# Reading an antibody interface on a carrier domain

A lone phenylalanine is the only aromatic residue in our site, among small polar, aliphatic and acidic neighbours. It belongs to a carrier domain-containing protein from Alphaproteobacteria, and our binder is an antibody Fv. Everything said here about structure and binding comes from computation, with nothing measured.

The target sequence: MTNEDIMTLIAQETGIAPEKLHPEATLTTLDISSIDLVSVLFEIEDRYGVEIQPEDIPPDSTLQQLIDRIAASAKA

The starting design: VH: QVQLQQWGAGLLKPSETLSLTCAVYGVSVTSDDLYWIRQPPGKGLEWIGEISKRRQIYYNPSLKSRVTISVDTSKNQFSLKLSSVTAADTAVYYCARLKDEWLGGSWEIHFIWGQGTMVTVSS VL: DIQMTQSPSSLSASVGDRVTITCRASQSISSYLNWYQQKPGKAPKLLIYANSYLASGVPSRFSGSGSGTDFTLTISSLQPEDFATYYCQQLRKRRYTFGQGTKLEIK

Predicted complex (target, then binder):
């Protein structure tokens, strides 16, 4: 699972155009709601078997921090 | 606190169209995911449909051919229409919005509900 | 859709009893399960969010436990005002489905 795969999934699950998904932006700035985050994390679990709790991802997290968390969990 | 107030005709004859309206207070009707849910007397909650904050519309497949959900941004309202009603459509109908909030260690994600509208379809 | 199955469908209990209500998901929902209380003529009221967190103003006699597919709502000492129907709801994915409900009657 690559960072590009994770970004594509985030764009699909949120409906946000991929060119608007700036890595340094926070989830709040991107208008990624908590239910969007729940949807993303559970789709990651379905596809890759990676379990991340939404409470581990506060709204001031950057998109890059989310991607890094998903990628790190996939390698463990 | 966001309030939802709903209204519409509570007594219908078979084949008529159910029409309900929900006014949203405190936030824009376009800022949140919005829902219609119904509950037949003595029974559980049945999801009818959703209009997301990104304007995507999802319907319960069992109702899809008869249901329309719409938004009127000028009045800050959203609406349900259910055509060709029968006695099986008798229920309390609720509008709802999805609240999400970070509480410093957890996400609080749940529905905020309107007061409900009892709709009876005569047999 | 993720199907939510509650048991029992109804139960009777006395004031002071410990009561448990269970909810089972057809696939893992992690901890994203809410519990609602509904009294006659009223909209559902949130009790528990994210499986184990008490909503504001909810008495501590209510608690949630479990994870994955199996979840339990516990009322540690039943009070007269706890007469209601209880629903679980999964928030993992659309459609955010509800259990069929558990009616709690006070003896």

Heavy-chain residues carry H:, light-chain residues carry L:, and target residues have no prefix. Numbering runs sequentially along each chain.

At the start, CDR-H2 faces T14, D31 and D36, while CDR-H3 covers S34, I35 and the stretch from P54 to P59, with H:W107 lying against S34, L37, P54 and P59. The light chain reaches I35, V38 and that phenylalanine, F42. Each round alters the working design, the best so far, and its edits are carried forward only if the prediction improves.

## Round 1: H:D100M/L:K93I/L:Y96F

Would swapping the working design for the H:D100M/L:K93I/L:Y96F variant improve our hit? No, it is a large predicted setback.

In CDR-H3, H:D100 hydrogen-bonds to S34 and its backbone, a job methionine is poorly equipped for. In CDR-L3, L:Y96 touches I35, while L:K93 has no lasting partner. The variant cannot be placed reliably on the target, so the aspartate's loss is only a suspect.

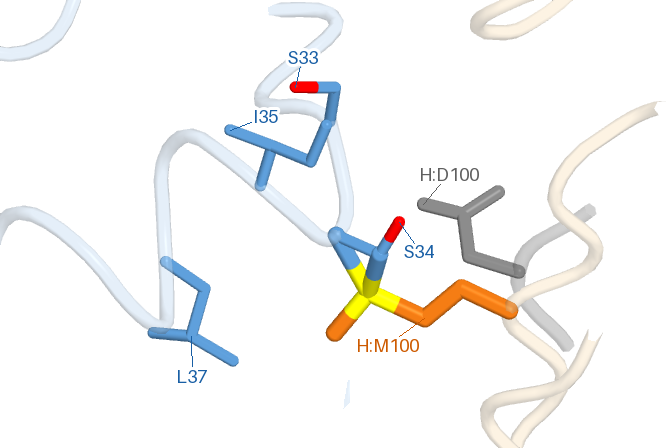
H:D100M beside S33, S34, I35 and L37, with the old side chain gray, the new one orange and target residues blue. Only one of the repeated predictions is pictured each time, with dashes for its possible hydrogen bonds; the text goes by what most predictions agree on, which may be fewer bonds.

## Round 2: H:G105N/L:Y32R

If we adopted H:G105N/L:Y32R, would it be worth keeping? Not especially; predicted binding barely changes.

In CDR-L1, arginine keeps the tyrosine's contacts with V38 and P54 and adds a salt bridge to E55. H:N105 only grazes E55, as the glycine did. An added charge pair need not pay, perhaps because water already satisfies exposed charges.

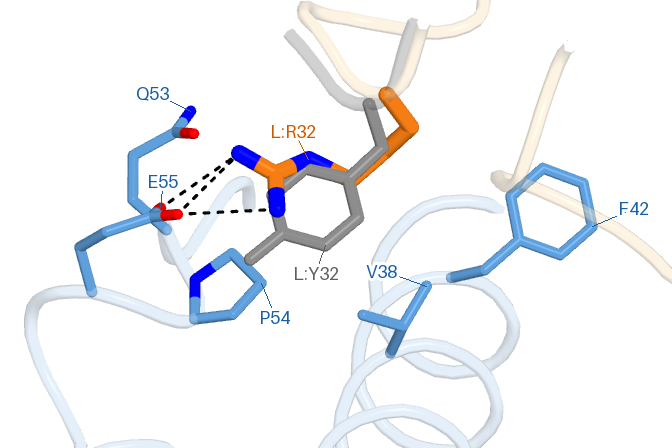
L:Y32R with V38, F42, Q53, P54 and E55.

## Round 3: H:W102Y/H:L103I

What does H:W102Y/H:L103I do to the interaction? It tightens it in the prediction, and this becomes the working design.

Like the tryptophan, H:Y102 rests against E55, P58 and P59, and it adds a hydrogen bond to the E55 backbone. Aromatic faces suit proline rings, and tyrosine offers a hydroxyl too. Neither residue at H:103 holds the target, so tyrosine is the likelier contributor, though the pair is not separated. Elsewhere, H:D33 gains a hydrogen bond to S33 and H:K53 loses its salt bridge to D31.

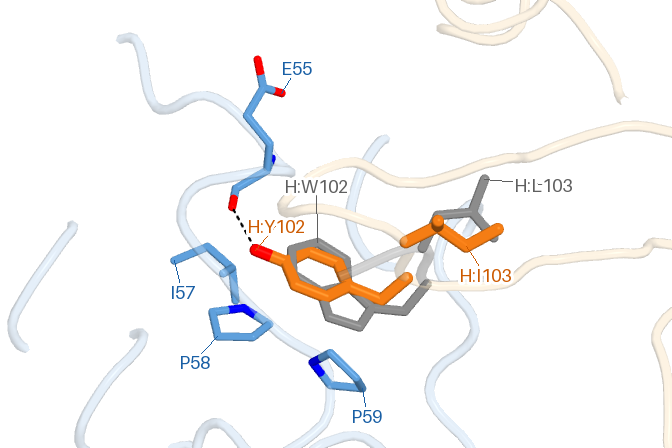
H:W102Y/H:L103I with E55, I57, P58 and P59.

## Round 4: H:K53R/H:D100Q/L:R92M

Would H:K53R/H:D100Q/L:R92M give us a better hit? No, the model shows a severe setback.

Beforehand, H:K53 lies against D31 and S33, H:D100 bonds to S34, and L:R92 touches F42 while pairing with E45 and D46. Afterwards, no trustworthy arrangement emerges. Methionine cannot form those salt bridges, and glutamine is longer than aspartate and uncharged, so several causes are plausible.

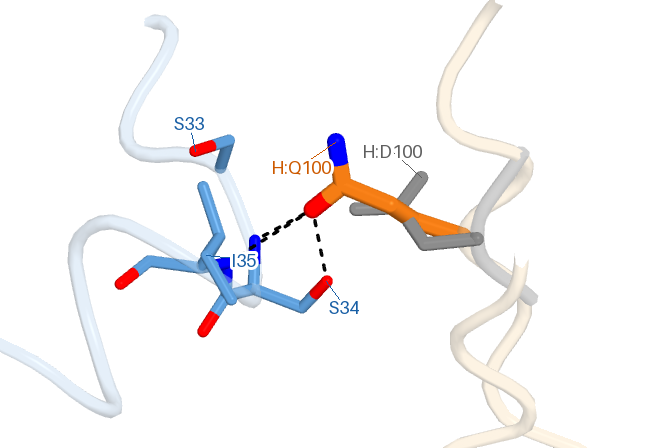
H:D100Q with S33, S34 and I35.

## Round 5: H:Q56R/H:S106R

Is H:Q56R/H:S106R worth adopting? No, predicted binding declines.

In CDR-H2, H:Q56 hydrogen-bonds to the backbone of T14 and G15. Arginine still touches G15 but bonds to the Q12 backbone instead, and neighbouring H:R54 loses its packing against T14 and D31. H:R106 turns a faint contact with E55 into a salt bridge, yet the pair still falls short.

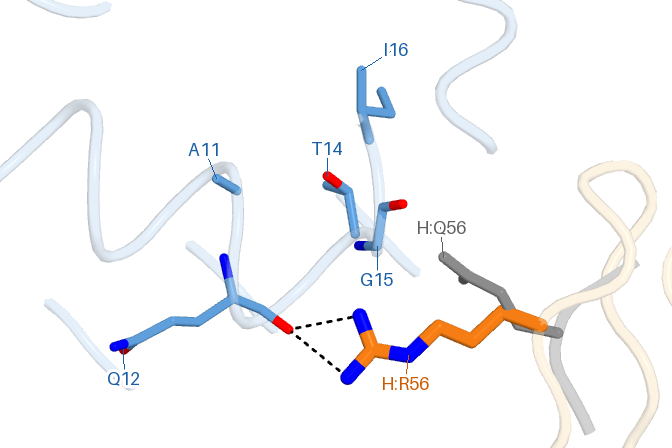
H:Q56R with A11, Q12, T14, G15 and I16.

## Round 6: H:Q56R

What does H:Q56R do by itself? It loosens the modelled interaction.

The glutamine's backbone hydrogen bonds disappear, and arginine merely skims Q12 through G15. H:R54 again loses its packing against T14. This edge of the target presents backbone groups, which a compact amide seems to fit better than a long, charged side chain.

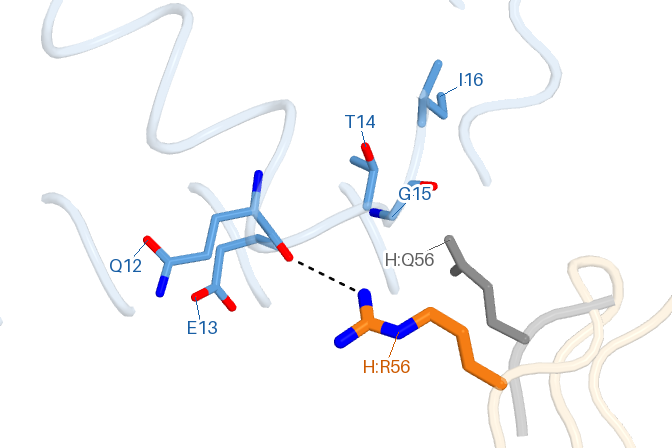
H:Q56R with Q12, E13, T14, G15 and I16.

## Round 7: H:S106R/L:N51T/L:K93R

Would switching to H:S106R/L:N51T/L:K93R improve our hit? Yes, it is a predicted improvement, and we carry all three edits forward.

L:R93 keeps the F42 contact that the lysine has by now acquired, and adds a salt bridge to E43. Arginine's long, flat-ended side chain suits a ring bordered by acids. H:R106, like the serine, only brushes E55, and L:51 in CDR-L2 stays clear of the target. H:Y58 gains a hydrogen bond to the E13 backbone as H:Q56 loses its bond to G15. No edit can claim the credit alone.

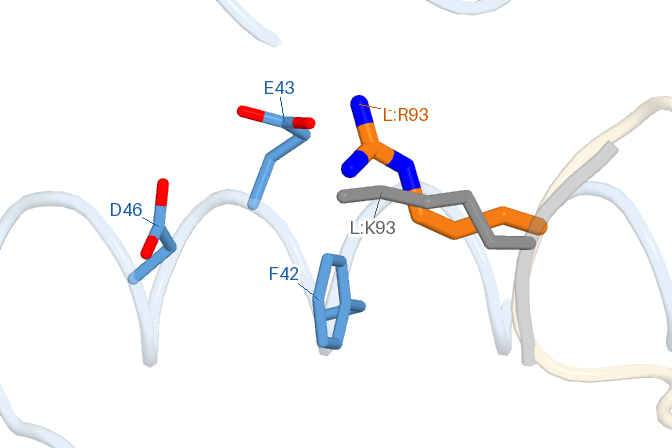
L:K93R with F42, E43 and D46.

## Round 8: H:K53H/L:Y32F/L:R94S

If we took H:K53H/L:Y32F/L:R94S, should we keep it? No, computed binding falls sharply.

H:H53 trades the lysine's contacts with D31 and S33 for I35 and a hydrogen bond to D36. L:F32 keeps V38 and P54 and adds F42. But L:S94 loses the arginine's salt bridge to D36 and finds no partner. Removing positive charge around D36 may outweigh the new contacts.

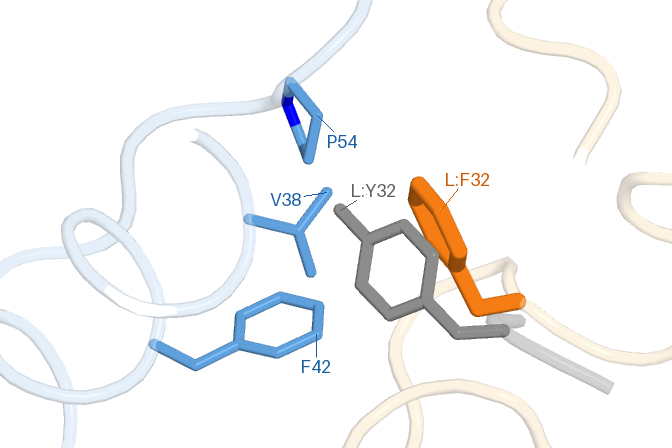
L:Y32F with V38, F42 and P54.

## Round 9: H:Q56R

What does H:Q56R do in the current working design? It greatly loosens the predicted interaction.

Both glutamine and arginine touch G15, so that contact cannot explain the drop. Nearby, H:D33 and H:K53 let go of S33, and H:R54 loses its packing against D31, although H:K53 regains a salt bridge there. Arginine may be unsettling its neighbours.

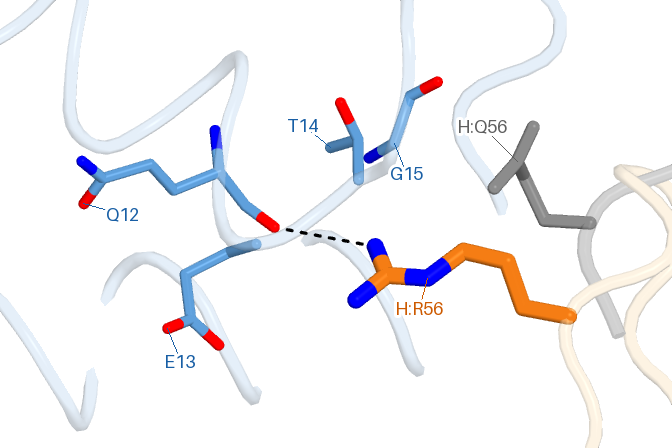
H:Q56R with Q12, E13, T14 and G15.

## Round 10: H:G105D/L:R93L

Would H:G105D/L:R93L serve us better than the working design? No, it is a setback in the model.

Leucine keeps the F42 contact but cannot pair with E43, and the bridge from L:R94 to D36 also goes. H:D105 remains at the fringe of E55, now bringing a like charge. Both edits make the binder less positive, a plausible cost against this acidic surface.

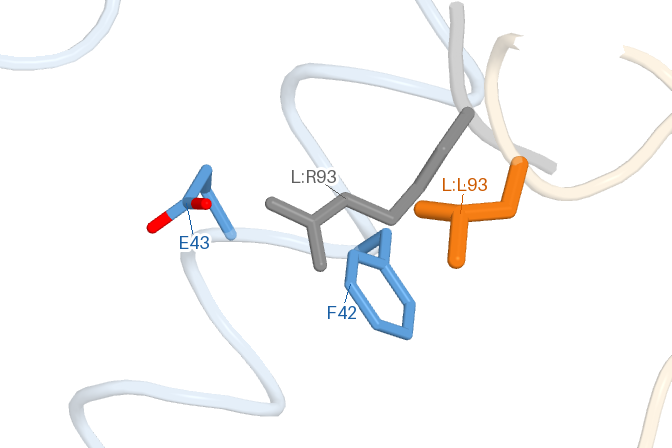
L:R93L with F42 and E43.

## Round 11: H:L98Q/H:Y102F/L:Y96W

Would H:L98Q/H:Y102F/L:Y96W be worth keeping? No, predicted binding declines steeply.

Lacking the hydroxyl, H:F102 keeps P58 and P59 but loses E55, hydrogen bond included. H:Q98 and L:W96 both still touch I35, though one puts a polar amide against this greasy residue and the other adds bulk. Any of these could contribute.

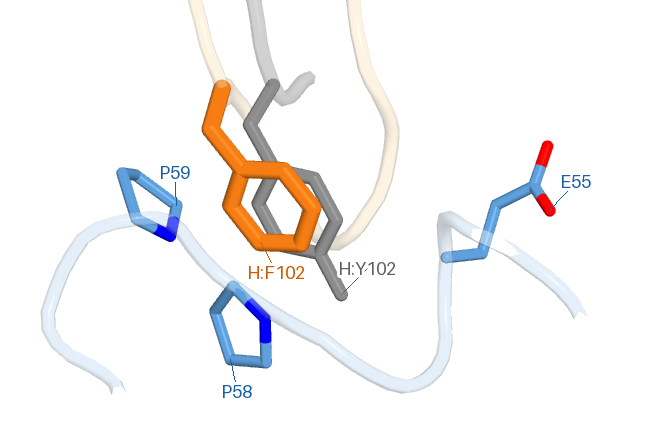
H:Y102F with E55, P58 and P59.

## Round 12: H:D33E

How does H:D33E affect the interaction? Hardly at all; the modelled interaction holds.

This CDR-H1 acid keeps its hydrogen bond to S33 and now packs against it too, while H:K53 loses S33 and H:Y58 loses its bond to E13. Lengthening the side chain leaves its negative charge close to D36. We stay with aspartate.

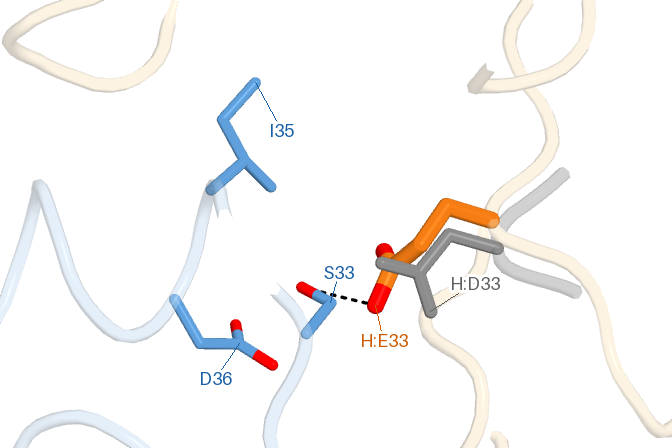
H:D33E with S33, I35 and D36.

## Round 13: H:Q56P/H:D100G

Would moving to H:Q56P/H:D100G improve our hit? No, we see a predicted setback.

Proline gives up the glutamine's G15 contact, glycine loses the aspartate's hydrogen bonds to S34, and the binder shifts on the target. Every replacement of H:D100 so far belongs to a poorer variant. That suggests an anchor, although other edits always accompany it.

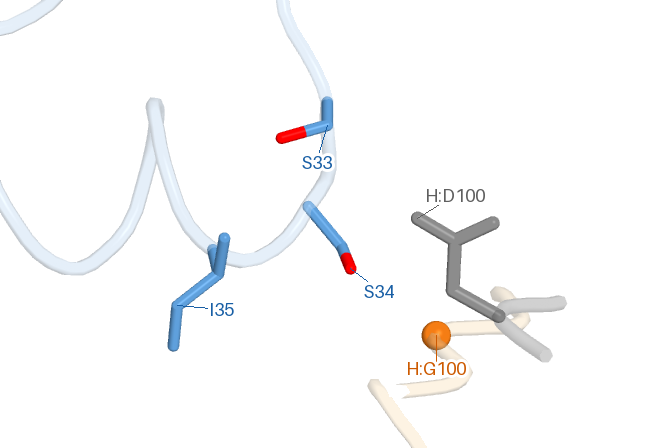
H:D100G with S33, S34 and I35.

## Round 14: H:G105I

Is H:G105I an edit to keep? No, binding is predicted to suffer badly.

Isoleucine, like glycine, scarcely reaches E55, so direct contacts explain little. Farther off, H:D33 loses its bond to S33 and H:K53 rearranges around D31 and S33. Asparagine was tolerated here in round 2, and it adopts glycine-like backbone angles more readily than branched isoleucine, so loop shape may be the issue.

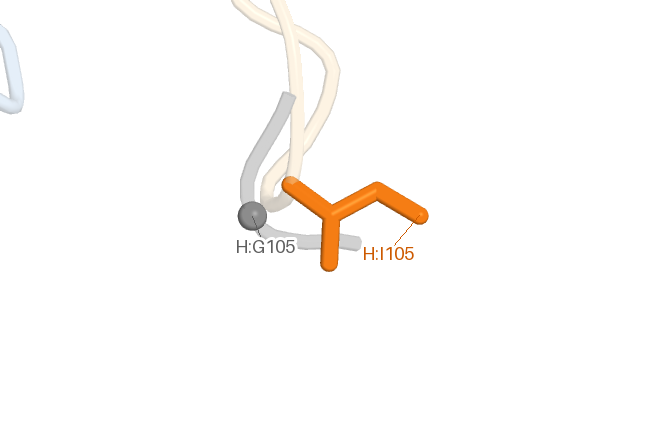
H:G105I, with no target residue close enough to be drawn.

## Round 15: H:Y102L

What happens to the interaction with H:Y102L? It becomes much looser in the prediction.

Leucine retains none of the tyrosine's contacts with E55, P58 or P59, and new salt bridges from H:K53 to D31 and D36 do not compensate. Tryptophan, tyrosine and phenylalanine all reach the prolines, so this spot apparently needs a ring.

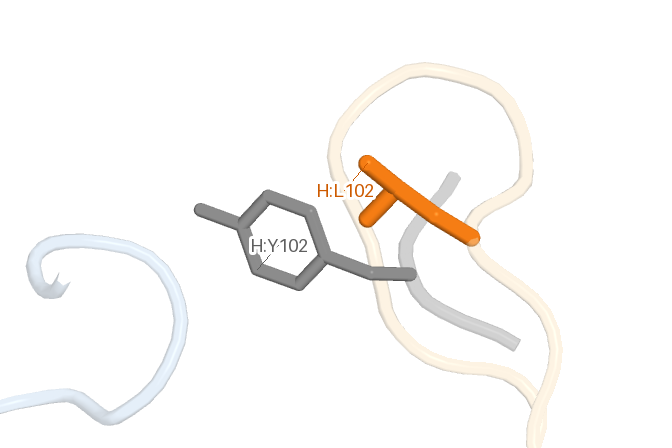
H:Y102L, with the old binder laid onto the new pose and no target residue close enough to be drawn.

## Round 16: H:Q56M/L:R93K/L:Y96F

Would we gain by swapping to H:Q56M/L:R93K/L:Y96F? No, the computed result is a setback.

Methionine only brushes T14 and G15, and L:F96 touches I35 as the tyrosine does. L:K93 keeps F42 but loses the E43 salt bridge despite its positive charge. That fits a preference for arginine's reach, without isolating it.

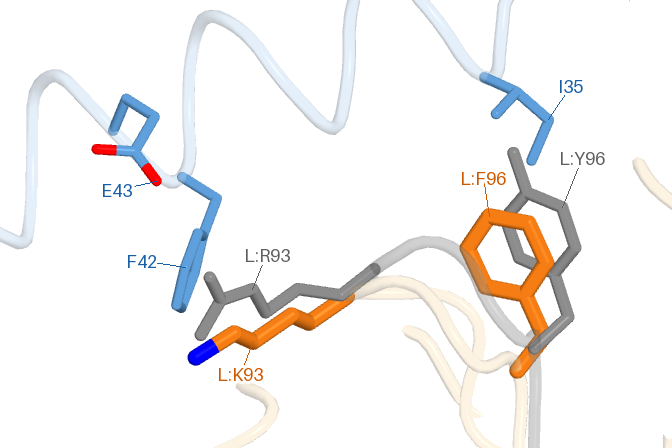
L:R93K/L:Y96F with I35, F42 and E43.

## Round 17: L:Y96T

If we adopted L:Y96T, would it be worth keeping? Yes, predicted binding improves, and the edit stays.

Threonine gives up the tyrosine's contact with I35, but L:R94 now settles against that residue. H:W107 gains L37 and L:S30 bonds to Q53, while L:Y32 loses V38 and H:K53 loses S33. A smaller side chain may let its neighbours fit better, room that the phenylalanine and tryptophan tried earlier would not provide.

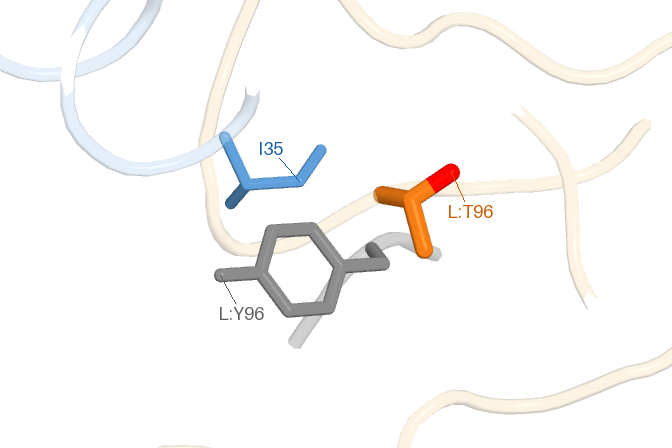
L:Y96T with I35.

## What this target wants

The best design overall carries H:W102Y/H:L103I/H:S106R/L:N51T/L:K93R/L:Y96T. It is predicted to bind far better than the start, with moderate confidence in its interface.

The final design: VH: QVQLQQWGAGLLKPSETLSLTCAVYGVSVTSDDLYWIRQPPGKGLEWIGEISKRRQIYYNPSLKSRVTISVDTSKNQFSLKLSSVTAADTAVYYCARLKDEYIGGRWEIHFIWGQGTMVTVSS VL: DIQMTQSPSSLSASVGDRVTITCRASQSISSYLNWYQQKPGKAPKLLIYATSYLASGVPSRFSGSGSGTDFTLTISSLQPEDFATYYCQQLRRRRTTFGQGTKLEIK

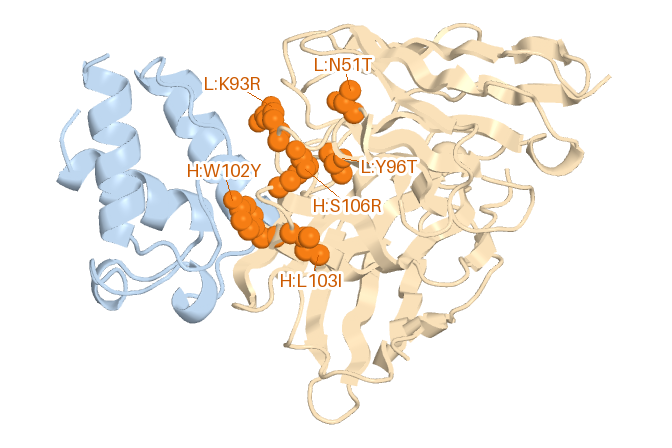
The whole final complex, with the target pale blue, the binder pale orange and side chains that differ from the start as orange spheres.

The predictions favor aromatic rings over the target's prolines: tyrosine at H:102, which also bonds to the E55 backbone, and the untouched H:W107. They favor a short hydrogen-bonding acid at H:100 for S34, and hydrophobic H:L98 and H:I109 against I35, with a small residue at L:96.

Around the acids, the favored design uses arginines: H:R54 and L:R94 at D36, and L:R92 at F42 and E45. L:R93 also rests against F42, though its E43 bridge is absent from the final model. Much of this evidence comes from combined edits or unchanged positions.

Single edits give the clearest predicted warnings: avoid arginine in place of glutamine at H:56, isoleucine in place of glycine at H:105, and leucine in place of the ring at H:102. Even on this acidic target, the predictions favor added positive charge only where it fits.